# Side-chain swaps in a minibinder against TusB

The target was sulfurtransferase complex subunit TusB from Halobacteria.

Target sequence: MLYLIDEPMADIGLRTAAGDPEAVVVLLQDGVYLTPEIDADLYAVEKDVAVRGVDLPTEIESVSYDAVVELIVENEVKNFA

Starting binder sequence: GSKIEKLEKRARALIAKIKKEPDESDILQLLIIVIDFRDEKNKSRDEEEKEELYEEIIELLEALIEAYAKLGNPELGKAFERLKKKIEQ

Folding the sequences together gives this model.
């Protein structure tokens, strides 16, 4: 399951993703400030990261808008953004 | 329902904004609304509502394809066509 997570709904979004052993998380907007401590594939939108000057931990991979669109196409999606 | 009306209002505002000045963030937000419409279609037990939501989703995807063409990224047009096919199933 793909989880789209922005800061306002992050608490419930990350708890939901933590219950999914196949979770893929995309952090977007102010969600890129978060450092989730869950067992999931973690991504952050590169332009959101760059605009905010965030240093991503090594566990979180930066992705383009194009890569996010491909993730949305390839997966079942839950929107917490 | 009232959720669908809110989504339509947001979608129409984003389309108007994108037509004036295409922006990748706004385009992604519109794609996320397409996902919300698909979720509403899948939850619905009313076949007329499902068909109306289906037509809305297709119209939004066509608008996304056109917007990305203006940004000069035809590969995303192919991704939106793949999503359109998945929704048609």
């Amino acid at each position: 399951m793909l989880y789209l997570i922005d800061e306002p709904m992050a608490d419930i979004g990350l708890r939901t993703a933590a219950g999914d052993p196949e979770a893929v998380v995309v952090l977007l907007q102010d969600g890129v400030y978060l450092t989730p401590e869950i067992d999931a594939d973690l991504y952050a939108v590169e332009k959101d990261v760059a605009v905010r000057g965030v240093d991503l931990p090594t566990e979180i991979e930066s992705v383009s808008y194009d890569a996010v669109v491909e993730l949305i196409v390839e997966n079942e999606v839950k929107n917490f953004a | 329902g009232s959720k669908i009306e809110k989504l339509e209002k947001r979608a129409r505002a984003l389309i108007a904004k994108i037509k004036k000045e295409p922006d990748e963030s706004d385009i992604l937000q519109l794609l996320i609304i397409v996902i919300d419409f698909r979720d509403e279609k899948n939850k619905s037990r009313d076949e007329e509502e499902k068909e109306e939501l289906y037509e809305e989703i297709i119209e939004l995807l066509e608008a996304l394809i056109e917007a990305y063409a203006k940004l000069g990224n035809p590969e995303l047009g192919k991704a939106f066509e793949r999503l359109k096919k998945k929704i048609e199933q």

All structures and binding effects described here were computed, and none was measured.

## Step 1: E24M+L83D

Binder E24, on helix 2, formed a salt bridge with target K47 and lay against target Y65. Binder L83, on helix 4, touched target V73. The double swap ranked lower than the starting design, which remained the parent. The variant could not be placed reliably on the target, so its contacts were unknown. Losing the salt bridge or putting a charge beside a valine could each have hurt.

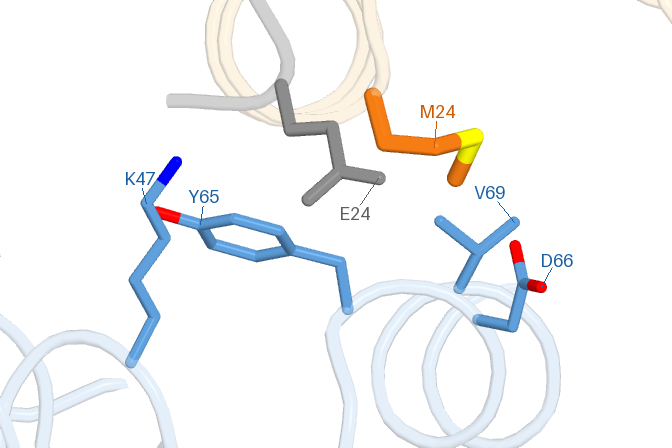
E24M near target K47, Y65, D66 and V69, with the old side chain gray, the new one orange and target residues blue. Throughout, dashed lines are the polar contacts of just the one model drawn; some don't hold up in repeat predictions, and the text doesn't count them.

## Step 2: R38H+K86H

Binder R38 grazed target V77, while K86 hydrogen-bonded to the backbone of target V73. This variant was predicted to bind worse. Neither histidine held a consistent contact, and helix 4 also lost R82's salt bridge to target E74 and L83's contact with target V73. Histidine may have been too short at one or both sites.

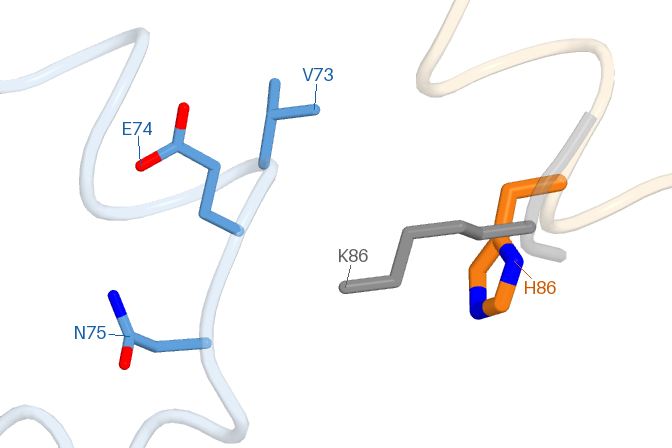
K86H with target V73, E74 and N75.

## Step 3: L31M+A79V

In the parent, L31 rested against target V69 and I72, and A79 against target V73. The pair made a poorer predicted binder. Both new side chains kept those partners, though binder E24 lost its salt bridge to target K47. The contacts did not reveal which swap was responsible.

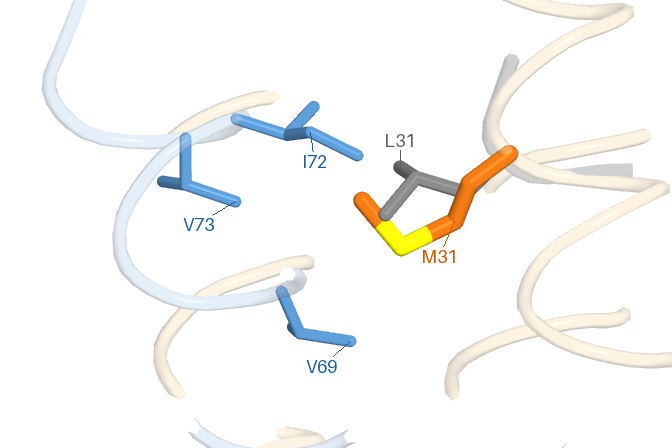
L31M with target V69, I72 and V73.

## Step 4: L31M

Here binder L31, the neighbor of target V69 and I72, was changed alone. The swap was computed to be unfavorable. Methionine kept only target I72, and binder R82 and L83 lost their contacts. Its longer chain may have disturbed how the helices sat, which could also account for step 3.

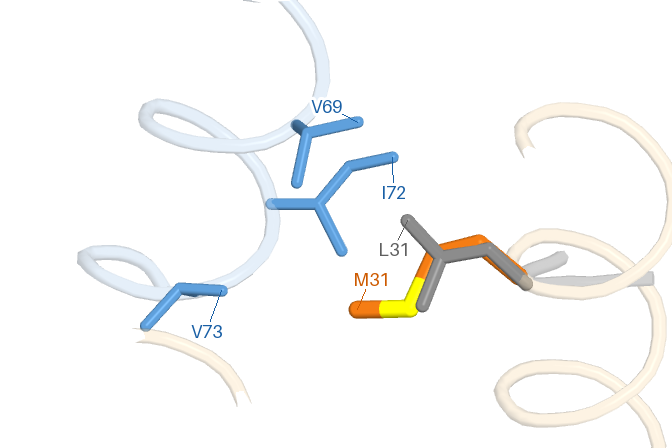
L31M beside target V69, I72 and V73.

## Step 5: I32M+L83Y

Binder I32 touched target L4, and L83 touched target V73. With both replaced, the design was expected to be a much stronger binder and became the parent. M32 reached target L28 as well as L4, Y83 stayed on target V73, and binder F80 picked up that valine too. Methionine's reach and tyrosine's broad ring plausibly covered more nonpolar surface, but neither swap was tested alone.

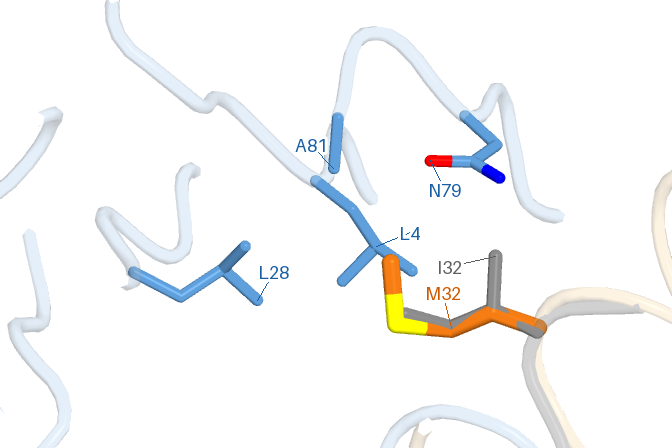
I32M with target L4, L28, N79 and A81.

## Step 6: K17A+S25E

Binder K17, on helix 1, had no lasting contact with the target, whereas S25 sat against target Y65. The variant ranked higher, and both swaps were kept. A17 remained off the interface, E25 still met target Y65, and binder K86 lost its backbone hydrogen bond to target V73. Glutamate may have offered the ring more surface, and both new residues suit helices, but the contacts gave no clear explanation.

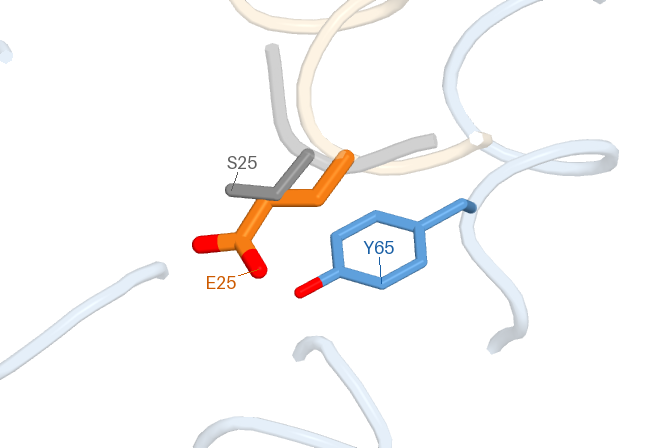
S25E with target Y65.

## Step 7: F80V

The ring of binder F80 leaned on target V69 and V73. The valine version was predicted to bind better and took over as parent. V80 only skimmed those residues, while binder R38 gained a hydrogen bond to the backbone of target V77. Removing bulk may have let the rest of the binder settle more comfortably.

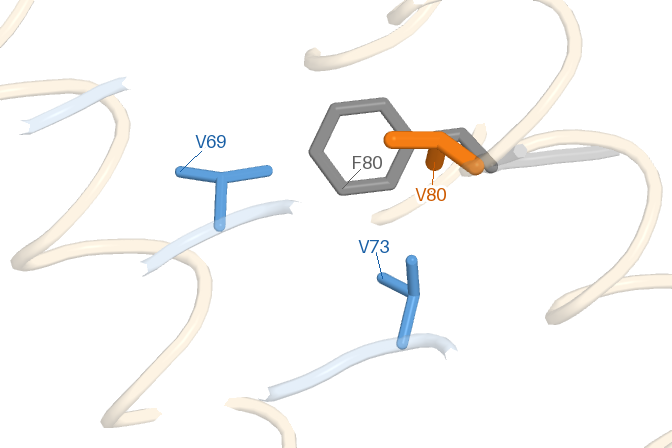
F80V with target V69 and V73.

## Step 8: E24R

By now binder E24 lay against target Y65 with its negative charge close to target D66. Reversing that charge was computed to be favorable, and the swap was carried forward. R24 kept the tyrosine contact and formed a salt bridge with target D66. Elsewhere, binder L76 gained contact with target V69, and E25 lost a hydrogen bond to target Q29. Turning repulsion into attraction was the likeliest reason for the gain.

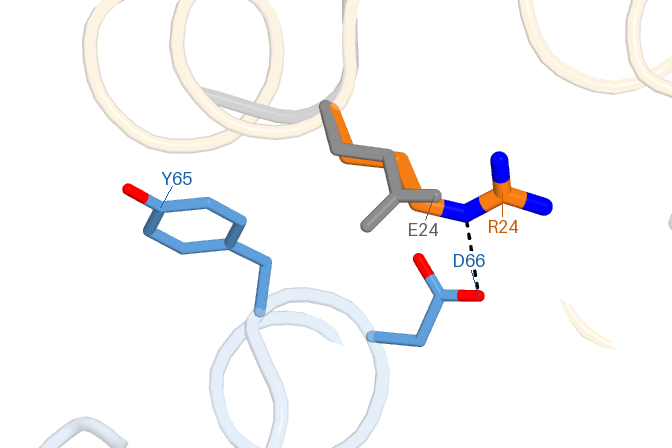
E24R with target Y65 and D66.

## Step 9: L28I

Binder L28 nestled among target Y65, V68 and V69. Its isomer was expected to give a weaker binder and was dropped. I28 touched the same residues, but binder E25 lost a hydrogen bond to target Y65, and M32 lost contact with target L28. Branching closer to the backbone may have nudged helix 2 out of position.

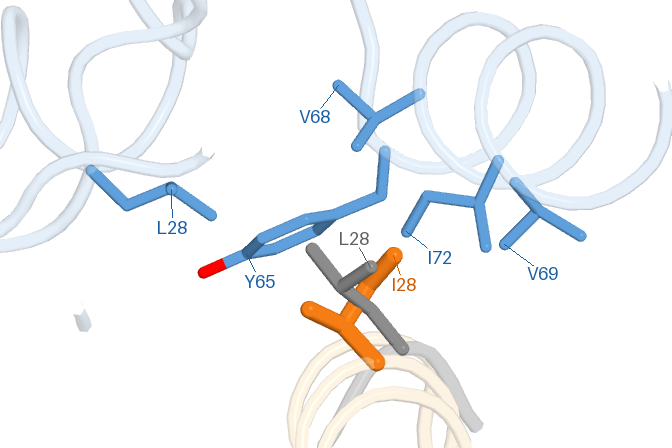
Binder L28I with target L28, Y65, V68, V69 and I72.

## Step 10: L76K+A79Y

Binder L76 lay across target D66, V69 and E70, while A79 only brushed target V73 and E74. The combination ranked lower than the parent. K76 formed a salt bridge with target E70 but left V69, and Y79 also met target E70. On helix 2, binder L28, L31 and R38 all gave up contacts. The new charge pair apparently did not repay the lost packing, though either swap could have caused that loss.

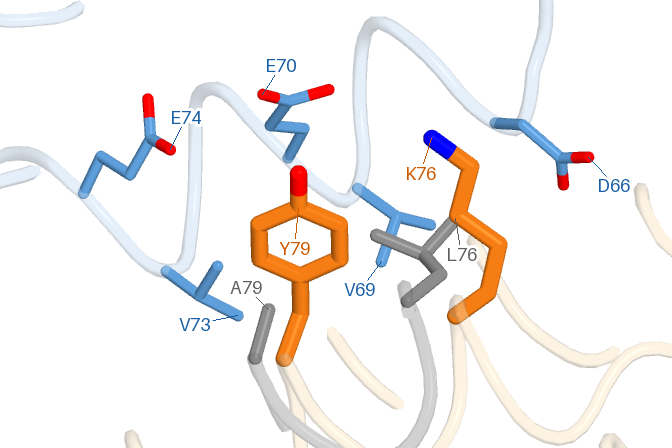
L76K+A79Y with target D66, V69, E70, V73 and E74.

## Step 11: L31A

In this parent, L31 contacted target V69, I72 and V73. Trimming it left predicted binding about the same, so the parent stayed. A31 made only glancing contact with target V69 and I72, and binder E25 and R38 lost their hydrogen bonds. The contacts did not explain this tolerance, but alongside step 4 it suggested that the position accepted shortening more readily than lengthening.

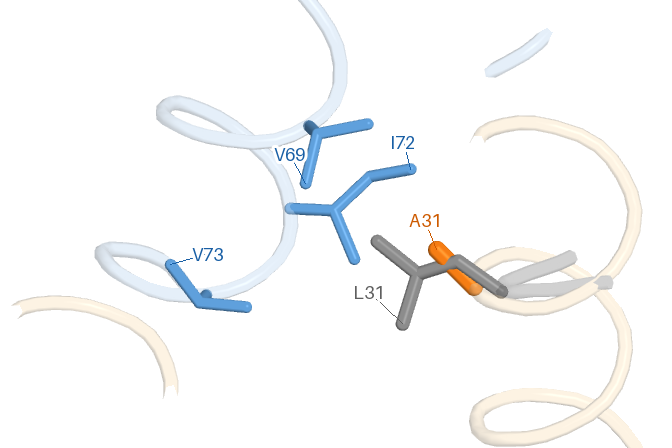
L31A with target V69, I72 and V73.

## Step 12: N73Q+Y83S

Binder N73, in a loop, hydrogen-bonded to target D66, and Y83 covered target V73. The result was a poorer predicted binder. Q73 lost the hydrogen bond, while S83 still touched the valine. Binder E25, L28 and L31 also lost contacts. Glutamine may have been too long for the bond, or serine too small and polar to replace the ring.

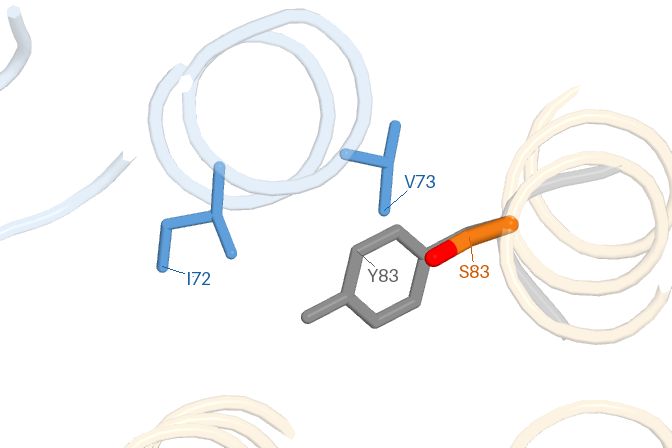
Y83S with target I72 and V73.

## Step 13: L31A+L76M

Binder L31 and L76 shared target V69, with the former also on target I72 and V73 and the latter on target D66 and E70. Swapping both left the ranking essentially unchanged, and neither was kept. A31 touched target V69 and I72, and M76 touched target V69 and E70. A new hydrogen bond from binder Y68 to target D66 may have offset those lost by binder E25 and R38.

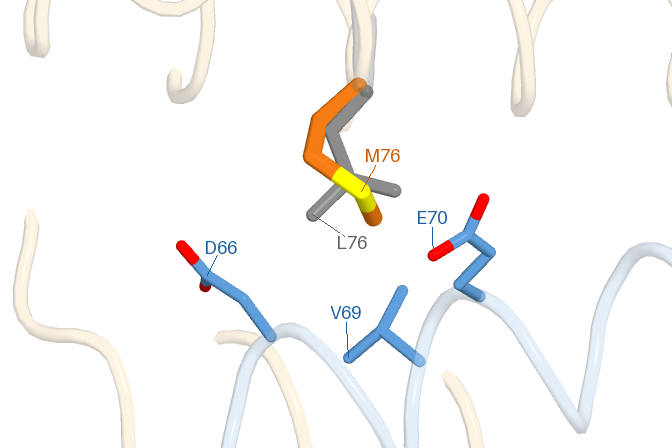
L76M with target D66, V69 and E70.

## Step 14: L31A+E75R

Binder L31 sat on target V69, I72 and V73, while E75 had no regular partner on the target. The variant was predicted to bind about as well as the parent and was set aside. R75 formed a salt bridge with target E70, and A31 kept only target V69, which binder L76 no longer reached. The added attraction may have been balanced by thinner packing.

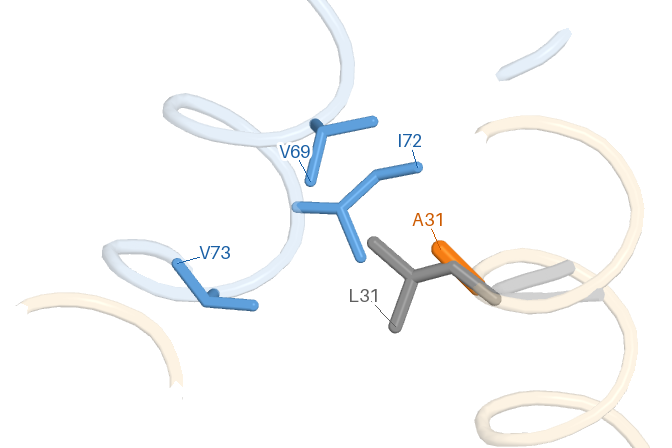
L31A beside target V69, I72 and V73.

## Step 15: L76M+A79K

Binder L76 spanned target D66, V69 and E70, and A79 lay at the fringe of target V73 and E74. This pair was computed to be roughly neutral and was not adopted. M76 kept leucine's partners, K79 formed a salt bridge with target E70, and binder Y68 engaged target D66. Those gains were perhaps canceled as binder L31 left target V73 and R38 lost its hydrogen bond.

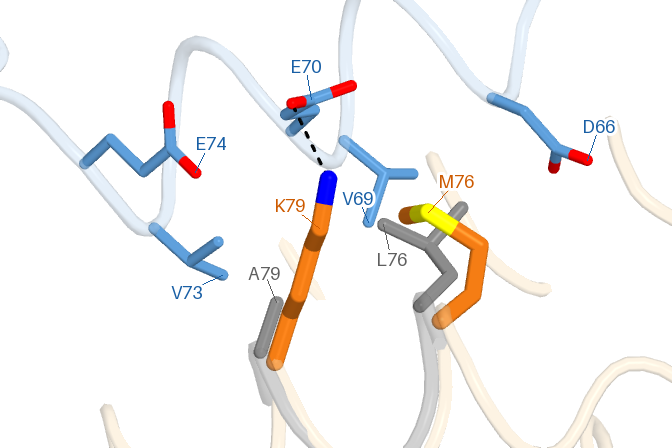
L76M+A79K with target D66, V69, E70, V73 and E74.

## Step 16: A79K

Binder A79, only lightly in touch with target V73 and E74, was now swapped alone. It ranked about level with the parent, which was retained. K79 formed salt bridges with target E70 and E74, and binder Y68 hydrogen-bonded to target D66. The cost of shedding water and immobilizing a lysine may have used up the benefit.

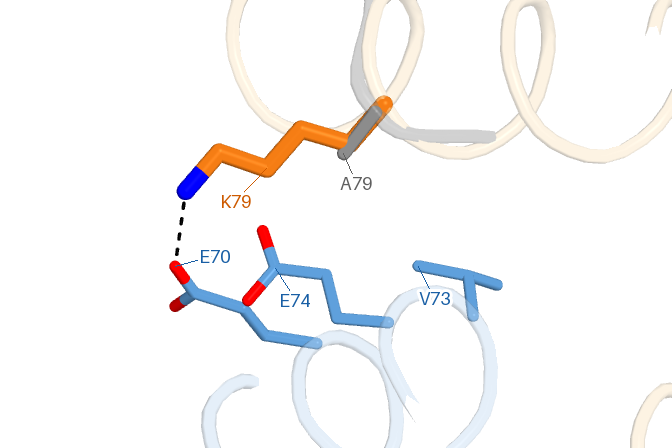
A79K with target E70, V73 and E74.

## The resulting design

The best design overall came from step 8 and carried E24R+S25E+I32M+F80V+L83Y along with K17A. It ranked far higher than the start, and its interface was predicted with confidence.

Final binder sequence: GSKIEKLEKRARALIAAIKKEPDREDILQLLMIVIDFRDEKNKSRDEEEKEELYEEIIELLEALIEAYAKLGNPELGKAVERYKKKIEQ

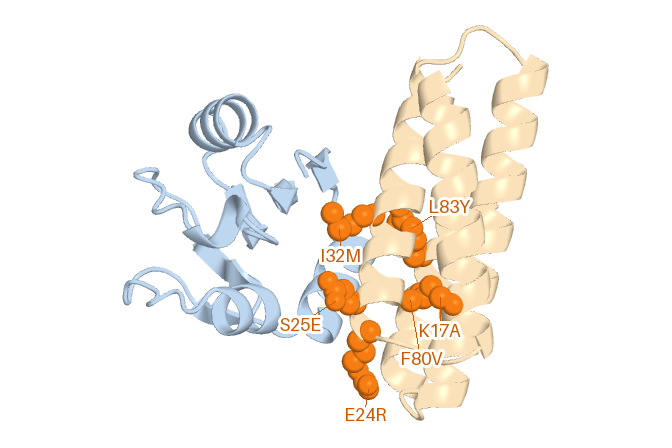
The whole final complex, with the target pale blue, the binder pale orange and side chains that differ from the start as orange spheres.

## What the predictions favor against TusB

The predictions favored a nonpolar face on binder helix 2: L28 on target Y65, V68 and V69, M32 on target L4 and L28, and I35 on target I72 and V77. Binder position 31 accepted leucine or alanine. On helix 4, leucine or methionine suited position 76, and valine outranked phenylalanine at 80. Binder Y83 covered target V73, although its benefit was never separated from that of M32.

Around that core, the models preferred arginine at binder position 24, opposite target D66. Binder E25, D36, R38 and N73 supplied hydrogen bonds to target Y65, N79, the V77 backbone and D66, respectively. Added salt bridges from binder positions 75 and 79 brought no clear predicted gain.

The clearest things to avoid in the binder were glutamate at 24, isoleucine at 28, methionine at 31 and a bulky ring at 80. Histidines at 38 and 86, glutamine at 73, lysine at 76, tyrosine at 79 and small polar or acidic residues at 83 were also disfavored, but only as parts of double swaps.